# A nanobody interface on a response regulator receiver protein

The target is a response regulator receiver protein from Hyphomicrobiales, possibly one domain of a longer chain.

Target sequence: MAKRVLVVEDEMTIAMMIEDMLVDLGHEVVATAARLPSALEVAADGNLDFVILDVNLAGHQSFPVAAVLQQRGIPFAFATGYGPAGIDPAFAGRPVLTKPFTTADLAAVIESVG

Starting nanobody: QVQLVESGGALVQPGGSLRLSCAASGFTPSVYVDSWYRQAPGKEREWVAAIRTRGGSISYEDSVKGRFTISRDDARNTVYLQMNSLKPEDTAVYYCARAALDYGRFGLYWGQGTQVTVSS

The two are predicted to dock like this:
């Protein structure tokens, strides 16, 4: 099923690659956000089915965004270059995509949150 | 493994033009994003422009829109940055970068940089 996805990622080239992977999987990227304030705004107001959320966003932890998504009941997965260490225990059960990841990894995570 | 080599950096006067090249070697994936970045002395590296294989879409940072043009020659596996109406604030080391799926795995690759200096 096609999902409306927010990509939260501060590295523009990476964000664009993730968008292309999502489109190849049949999903729509409705927004990308590179900084915490814009990420919070879209997370609070957007019509979203799924969010890919980088843990480190331009030197800031993205957990405030995760909290908003959790409050809204919007599924999300963390993306990280350092593995699952450093994720706030409040979100310990959320899926984690370790960069670099595959299109198959991404597909599996999206399917898992249904 | 993807290798990227920039060339074309030079000293140029304000108002001038310059074309940078980024030659890619190694396996050419079916899905990739090529970008140019720049880093001025004492500043963080900043994204400048990108060209994507999907849809051939092109994006620019606001300060270069209308002055810079990114393009790609698939036969030469080379991406270009045509820089017109150059200003002193465009002085920087310019880097190309490629995000690509390598055997289905996402990767990010960087060149070594080429110096552009805009001064009288």

No experimental measurements are used here: structures and binding effects are all computational predictions. Numbering is sequential along each chain, not by an antibody scheme.

The site on the target is a helical face carrying T13 and the hydrophobic M12, I14, M16, M17, I18 and M21. It is bordered by acidic E11, E19, D20 and D24, and by a loop from K99 to T102. Below, residues belong to the binder unless marked as the target's.

## The helical face and neighbouring loop

Step 1 mutates A to V at position 99 and R to L at position 105, both in CDR3. The predicted complex is looser than with the starting design, which stays the baseline. V99 meets target T13 and M17 as alanine does, while L105 keeps target P100 but gives up T102. Elsewhere L108 gains target E11, but W47 and R54 lose some packing, which may contribute to the decline.

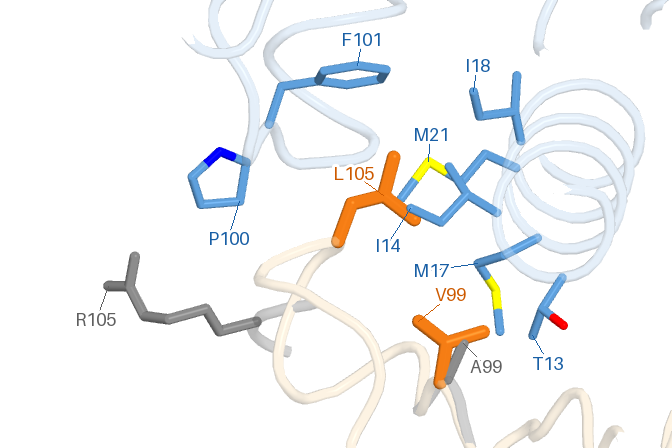
R to L at position 105 and A to V at position 99 near target M17 and P100, with the old binder laid onto the new pose (old side chains gray, new orange, target blue). Dashes in these pictures mark polar contacts in a single prediction; some don't hold up in repeat predictions, and the text doesn't count them.

Step 2 mutates S to F at position 35, R to K at position 54 and L to K at position 101. As a result, much predicted affinity is lost. In the baseline, S35 hydrogen-bonds to target T13, R54 pairs with target D24, and L101 rests on target M17 and M21. The variant cannot be placed reliably, so crowding at 35 and a charge against the methionines are only plausible causes.

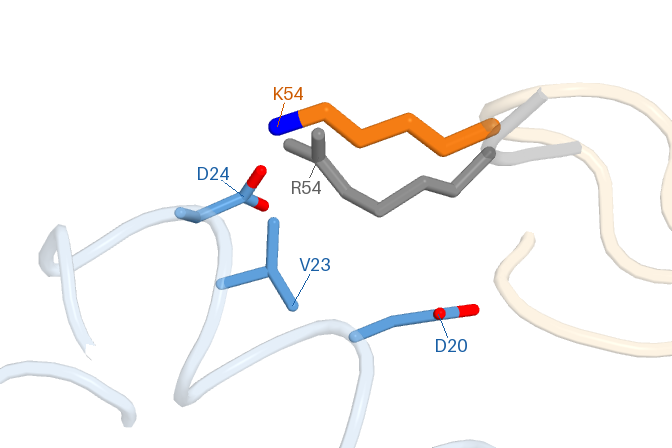
R to K at position 54 near target D20, V23 and D24, with the variant laid onto the earlier pose.

In step 3, R to K at position 54, G to V at position 104 and F to T at position 106 together appear highly detrimental to modelled binding. F106 lies against target I14, M17 and K99 to F101, with a backbone hydrogen bond to the last. Neither T106 nor K54 holds a lasting contact, and V104 only grazes target P100. Losing the ring, the salt bridge at 54, or both could explain the drop.

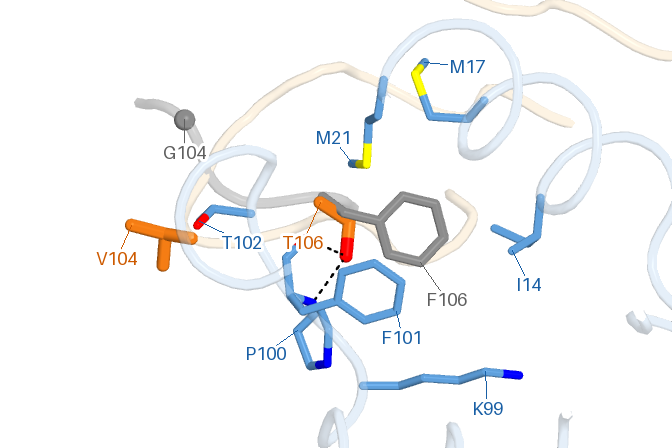
F to T at position 106 and G to V at position 104, near target I14, P100 and F101.

For step 4, consider F to E at position 106 with L to T at position 108. Relative to the baseline, predicted affinity is greatly lowered. L108 normally covers target T13 and I14, beside F106. No dependable pose emerges, but polar replacements probably suit this greasy surface poorly.

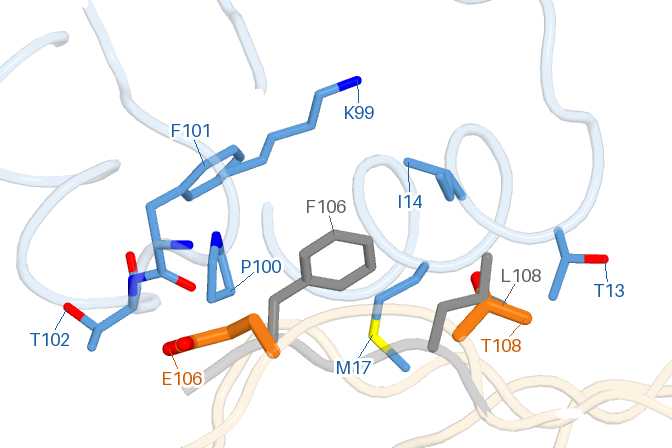
F to E at position 106 and L to T at position 108 near target I14 and F101, with the variant laid onto the earlier pose.

The step 5 variant, with A to V at position 100, F to V at position 106 and L to D at position 108, is predicted to bind far worse. Its placement is uncertain. A100 has little contact to lose, whereas removing the ring and putting a carboxylate near target I14 could both be costly.

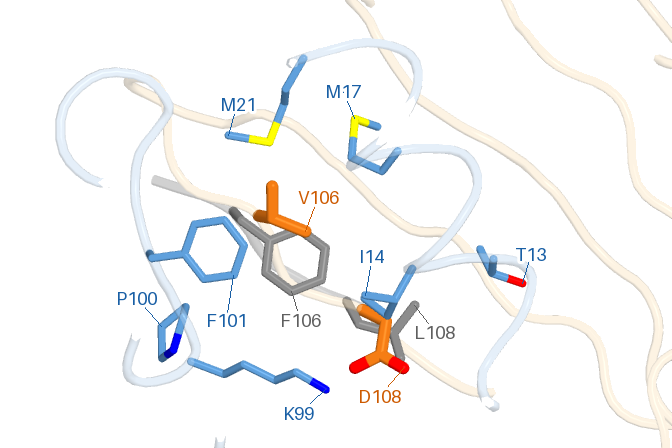
F to V at position 106 and L to D at position 108, near target T13, I14 and M17.

## CDR1 and CDR2 along the helix

Step 6 mutates R to H at position 52 in CDR2. The modelled complex is far looser than with the baseline. R52 lies on target M16 and forms salt bridges with target E19 and D20. The variant has no trustworthy pose, but histidine, shorter and mostly neutral, presumably cannot replace those bridges.

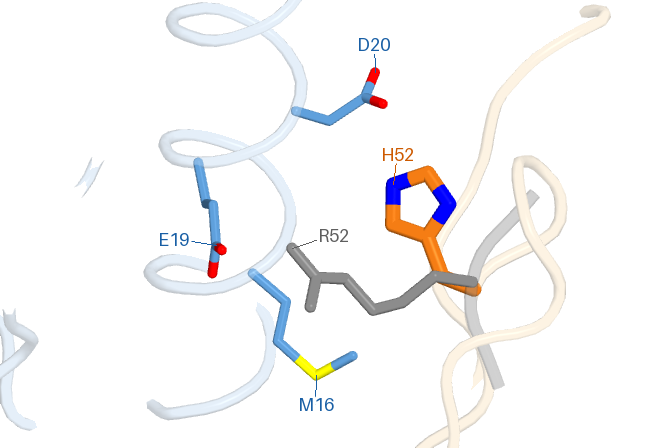
R to H at position 52, beside target M16, E19 and D20.

Step 7 mutates V to W at position 33, G to Y at position 104 and R to L at position 105. A large loss of predicted affinity results. V33 in CDR1 nestles among target T13, M16 and M17, where tryptophan may be too bulky. With the binding geometry unresolved, the CDR3 mutations remain suspects too.

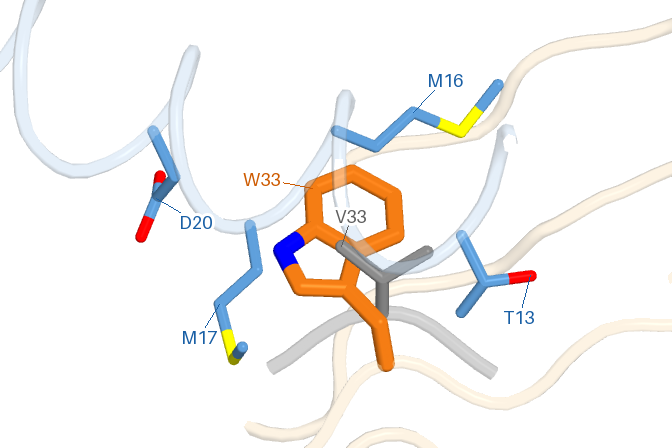
V to W at position 33, beside target T13, M16 and M17.

In step 8, V to I at position 33, A to V at position 99 and R to L at position 105 appear beneficial to predicted binding, and all enter the baseline. I33 and V99 keep their predecessors' partners. L105 moves onto target I14, M17, I18 and F101 and takes over the backbone bond to target F101, leaving F106 on target P100. Framework E44 gains a salt bridge with target R35. Only I33 separates this variant from step 1, so it makes the difference in this background, perhaps by fitting the helix more snugly.

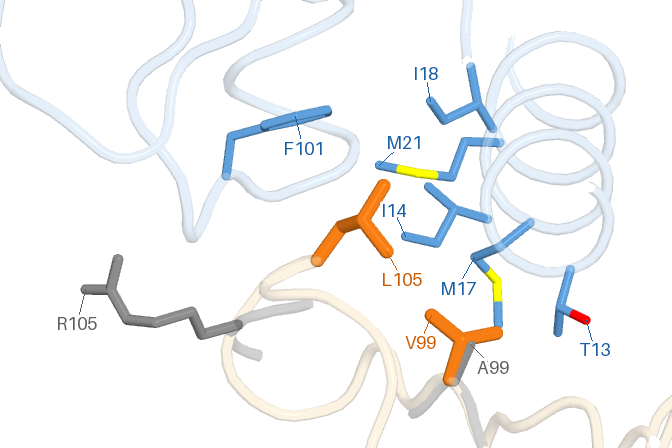
R to L at position 105 and A to V at position 99 near target I14, M17 and F101, with the old binder laid onto the new pose.

## CDR3 between helix and loop

For step 9, take Y to F at position 103, F to I at position 106 and G to P at position 107. Computed affinity falls far below the new baseline. I106 only brushes target P100, and the other two positions lose already faint contacts. Such small changes hardly explain the outcome, though proline may distort CDR3.

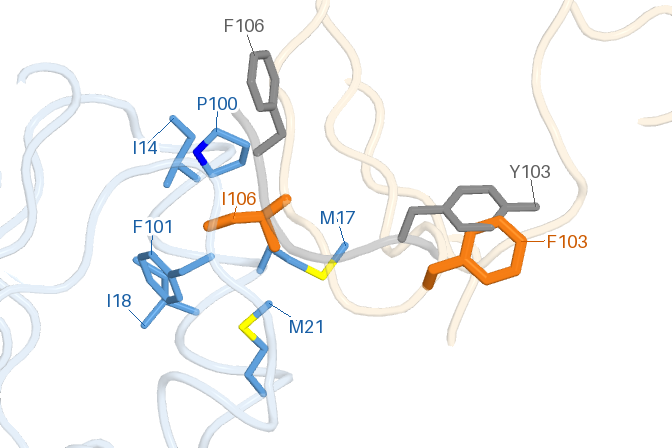
F to I at position 106 and Y to F at position 103 near target P100 and F101, with the old binder laid onto the new pose.

The step 10 variant, with V to I at position 99 and L to I at position 108, is expected to bind much worse. I99 adds target I14, but I108 lets go of target E11, T13 and I14, and framework Y37 loses its hydrogen bond to target E11. Both mutations preserve hydrophobicity, so shape probably matters here.

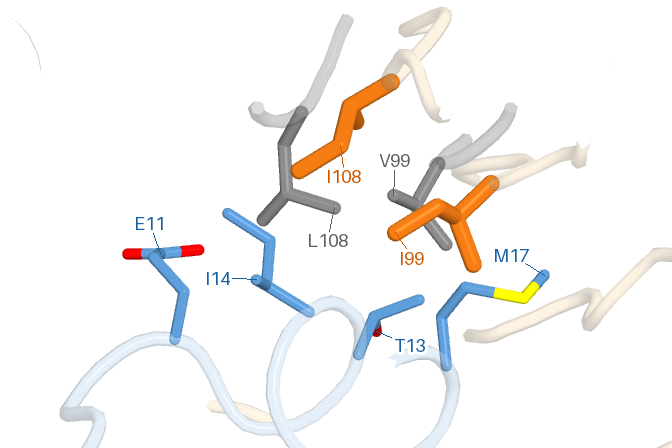
V to I at position 99 and L to I at position 108, near target E11, T13 and I14.

Step 11 mutates S to F at position 59, Y to P at position 103 and G to W at position 107. The complex is predicted to be much looser. F59 gains packing against target M16 and W107 against target P100, while the E44 salt bridge disappears. These contacts leave the large decline unexplained; strain in CDR3 is one possibility.

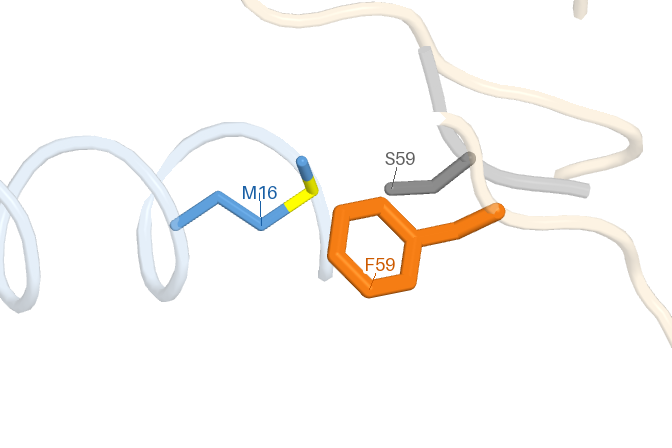
S to F at position 59, beside target M16.

Step 12 mutates F to Y at position 106. As a result, predicted affinity is gained, and Y106 joins the baseline. Where phenylalanine reaches only target P100, tyrosine also meets target I14, M21 and F101. R52 adds a hydrogen bond to the backbone of target M16. The new hydroxyl shows no hydrogen bond to the target, so better seating of the ring is the likelier explanation.

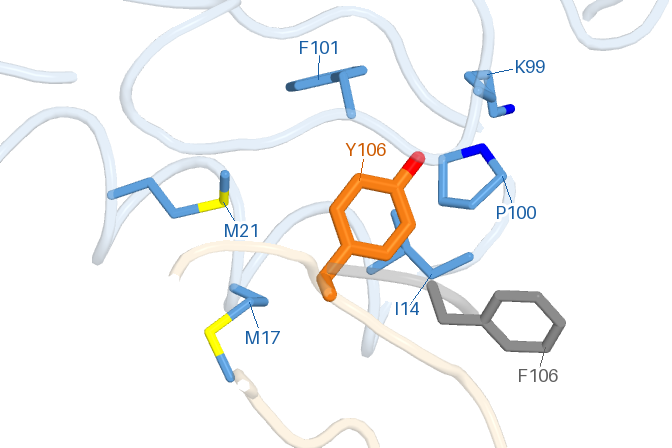
F to Y at position 106 near target I14, M21, P100 and F101, with the old binder laid onto the new pose.

## The acidic edge and the flanks of CDR3

In step 13, R to L at position 52 with S to R at position 59 appears detrimental to computed binding. L52 gives up arginine's salt bridges and hydrogen bond. R59 picks up target M16 and E19, and R54 pairs with target D20. This partial compensation may be why the loss is milder than in step 6.

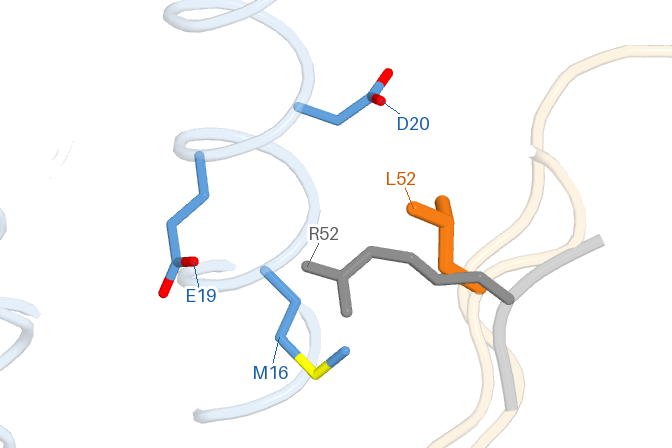
R to L at position 52, beside target M16, E19 and D20.

For step 14, consider V to Y at position 99, L to Y at position 101 and G to Y at position 104. Predicted affinity is sharply lowered. Y101 adds a hydrogen bond to target T103, but Y104 forfeits glycine's backbone bond to that residue. Y99 loses target T13, and L105 leaves target P100 and F101. The added rings may crowd CDR3 out of position.

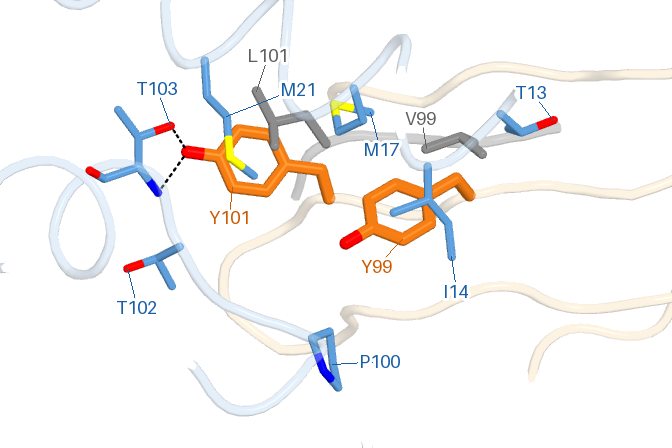
V to Y at position 99 and L to Y at position 101, near target M17, M21 and T103.

The step 15 variant, with A to T at position 100 and G to S at position 107, is predicted to bind better and becomes the baseline. T100 only skims target M17, and S107 makes no stable contact, much as before. G104 gains a further hydrogen bond to target T103, while W47 loses target M16. The benefit may come indirectly through loop shape, and neither mutation can be credited alone.

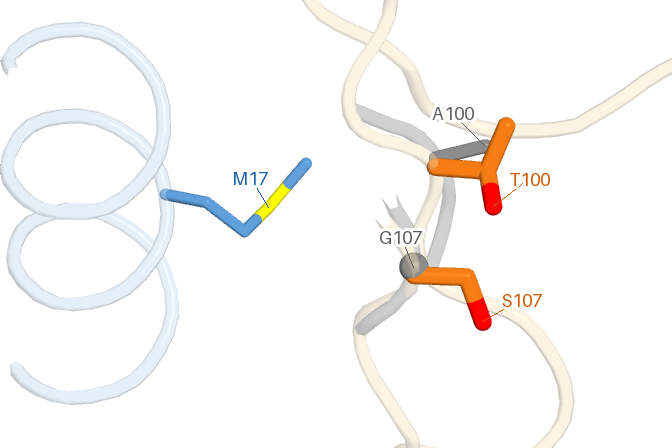
A to T at position 100 and G to S at position 107, with target M17.

Step 16 mutates S to N at position 59. The modelled complex is likely no different in tightness from the baseline, which keeps serine. Both small polar side chains scarcely reach target M16, consistent with a peripheral position.

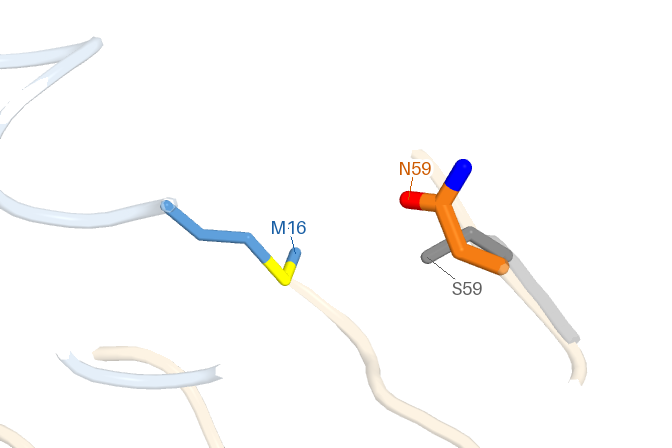
S to N at position 59, beside target M16.

Step 17 mutates R to K at position 52, S to G at position 59 and L to I at position 101. Predicted affinity drops steeply as a result. K52 keeps the salt bridges but loses the hydrogen bond to the backbone of target M16. I101 retains target M17 and M21, G59 sits clear, and G104 loses its added bond. Charge alone may not suffice at 52, though lysine is not tested separately.

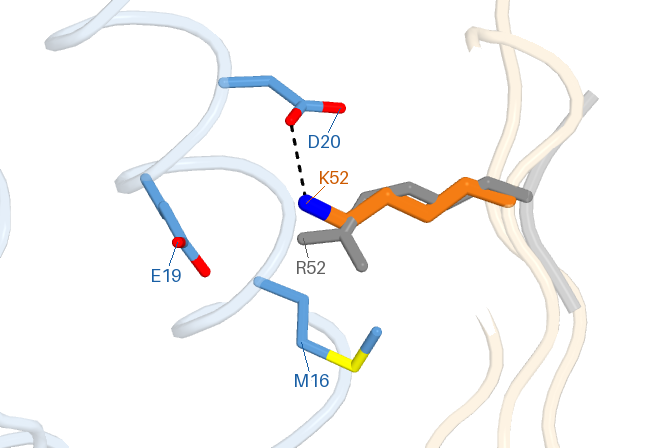
R to K at position 52, beside target M16, E19 and D20.

## The whole interface

The best design comes from step 15 and is predicted to bind far better than the start, with a confidently modelled interface. Its new residues are I33, V99, T100, L105, Y106 and S107.

Final nanobody: QVQLVESGGALVQPGGSLRLSCAASGFTPSVYIDSWYRQAPGKEREWVAAIRTRGGSISYEDSVKGRFTISRDDARNTVYLQMNSLKPEDTAVYYCARVTLDYGLYSLYWGQGTQVTVSS

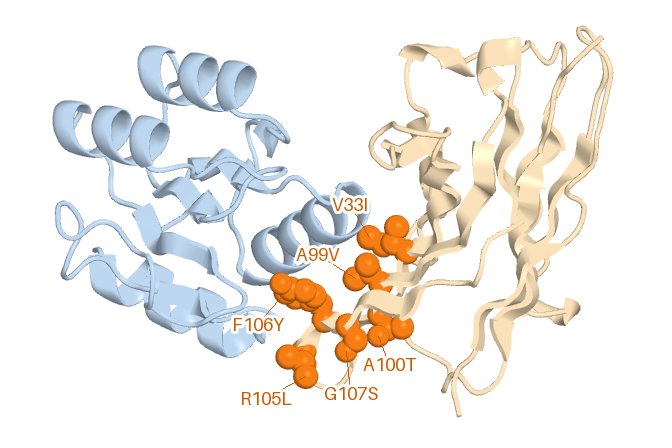
The final complex, with the target pale blue, the binder pale orange and side chains that differ from the start as orange spheres.

The predictions favor closely fitted aliphatic side chains over the target's helix: I33, V99, L101 and L108. Toward the target's loop they favor an aromatic ring at 106, preferably tyrosine, alongside L105 and G104, with T100 and S107 as a supporting pair. S35 and Y37 supply hydrogen bonds around target T13, while the acidic edge is best met by arginine at 52, accompanied by R54.

They disfavor replacing R52, removing the ring at 106, and combinations that put charge on the hydrophobic face, proline in CDR3 or large rings at 33, 35 or 99. Added contacts alone do not ensure tighter predicted binding.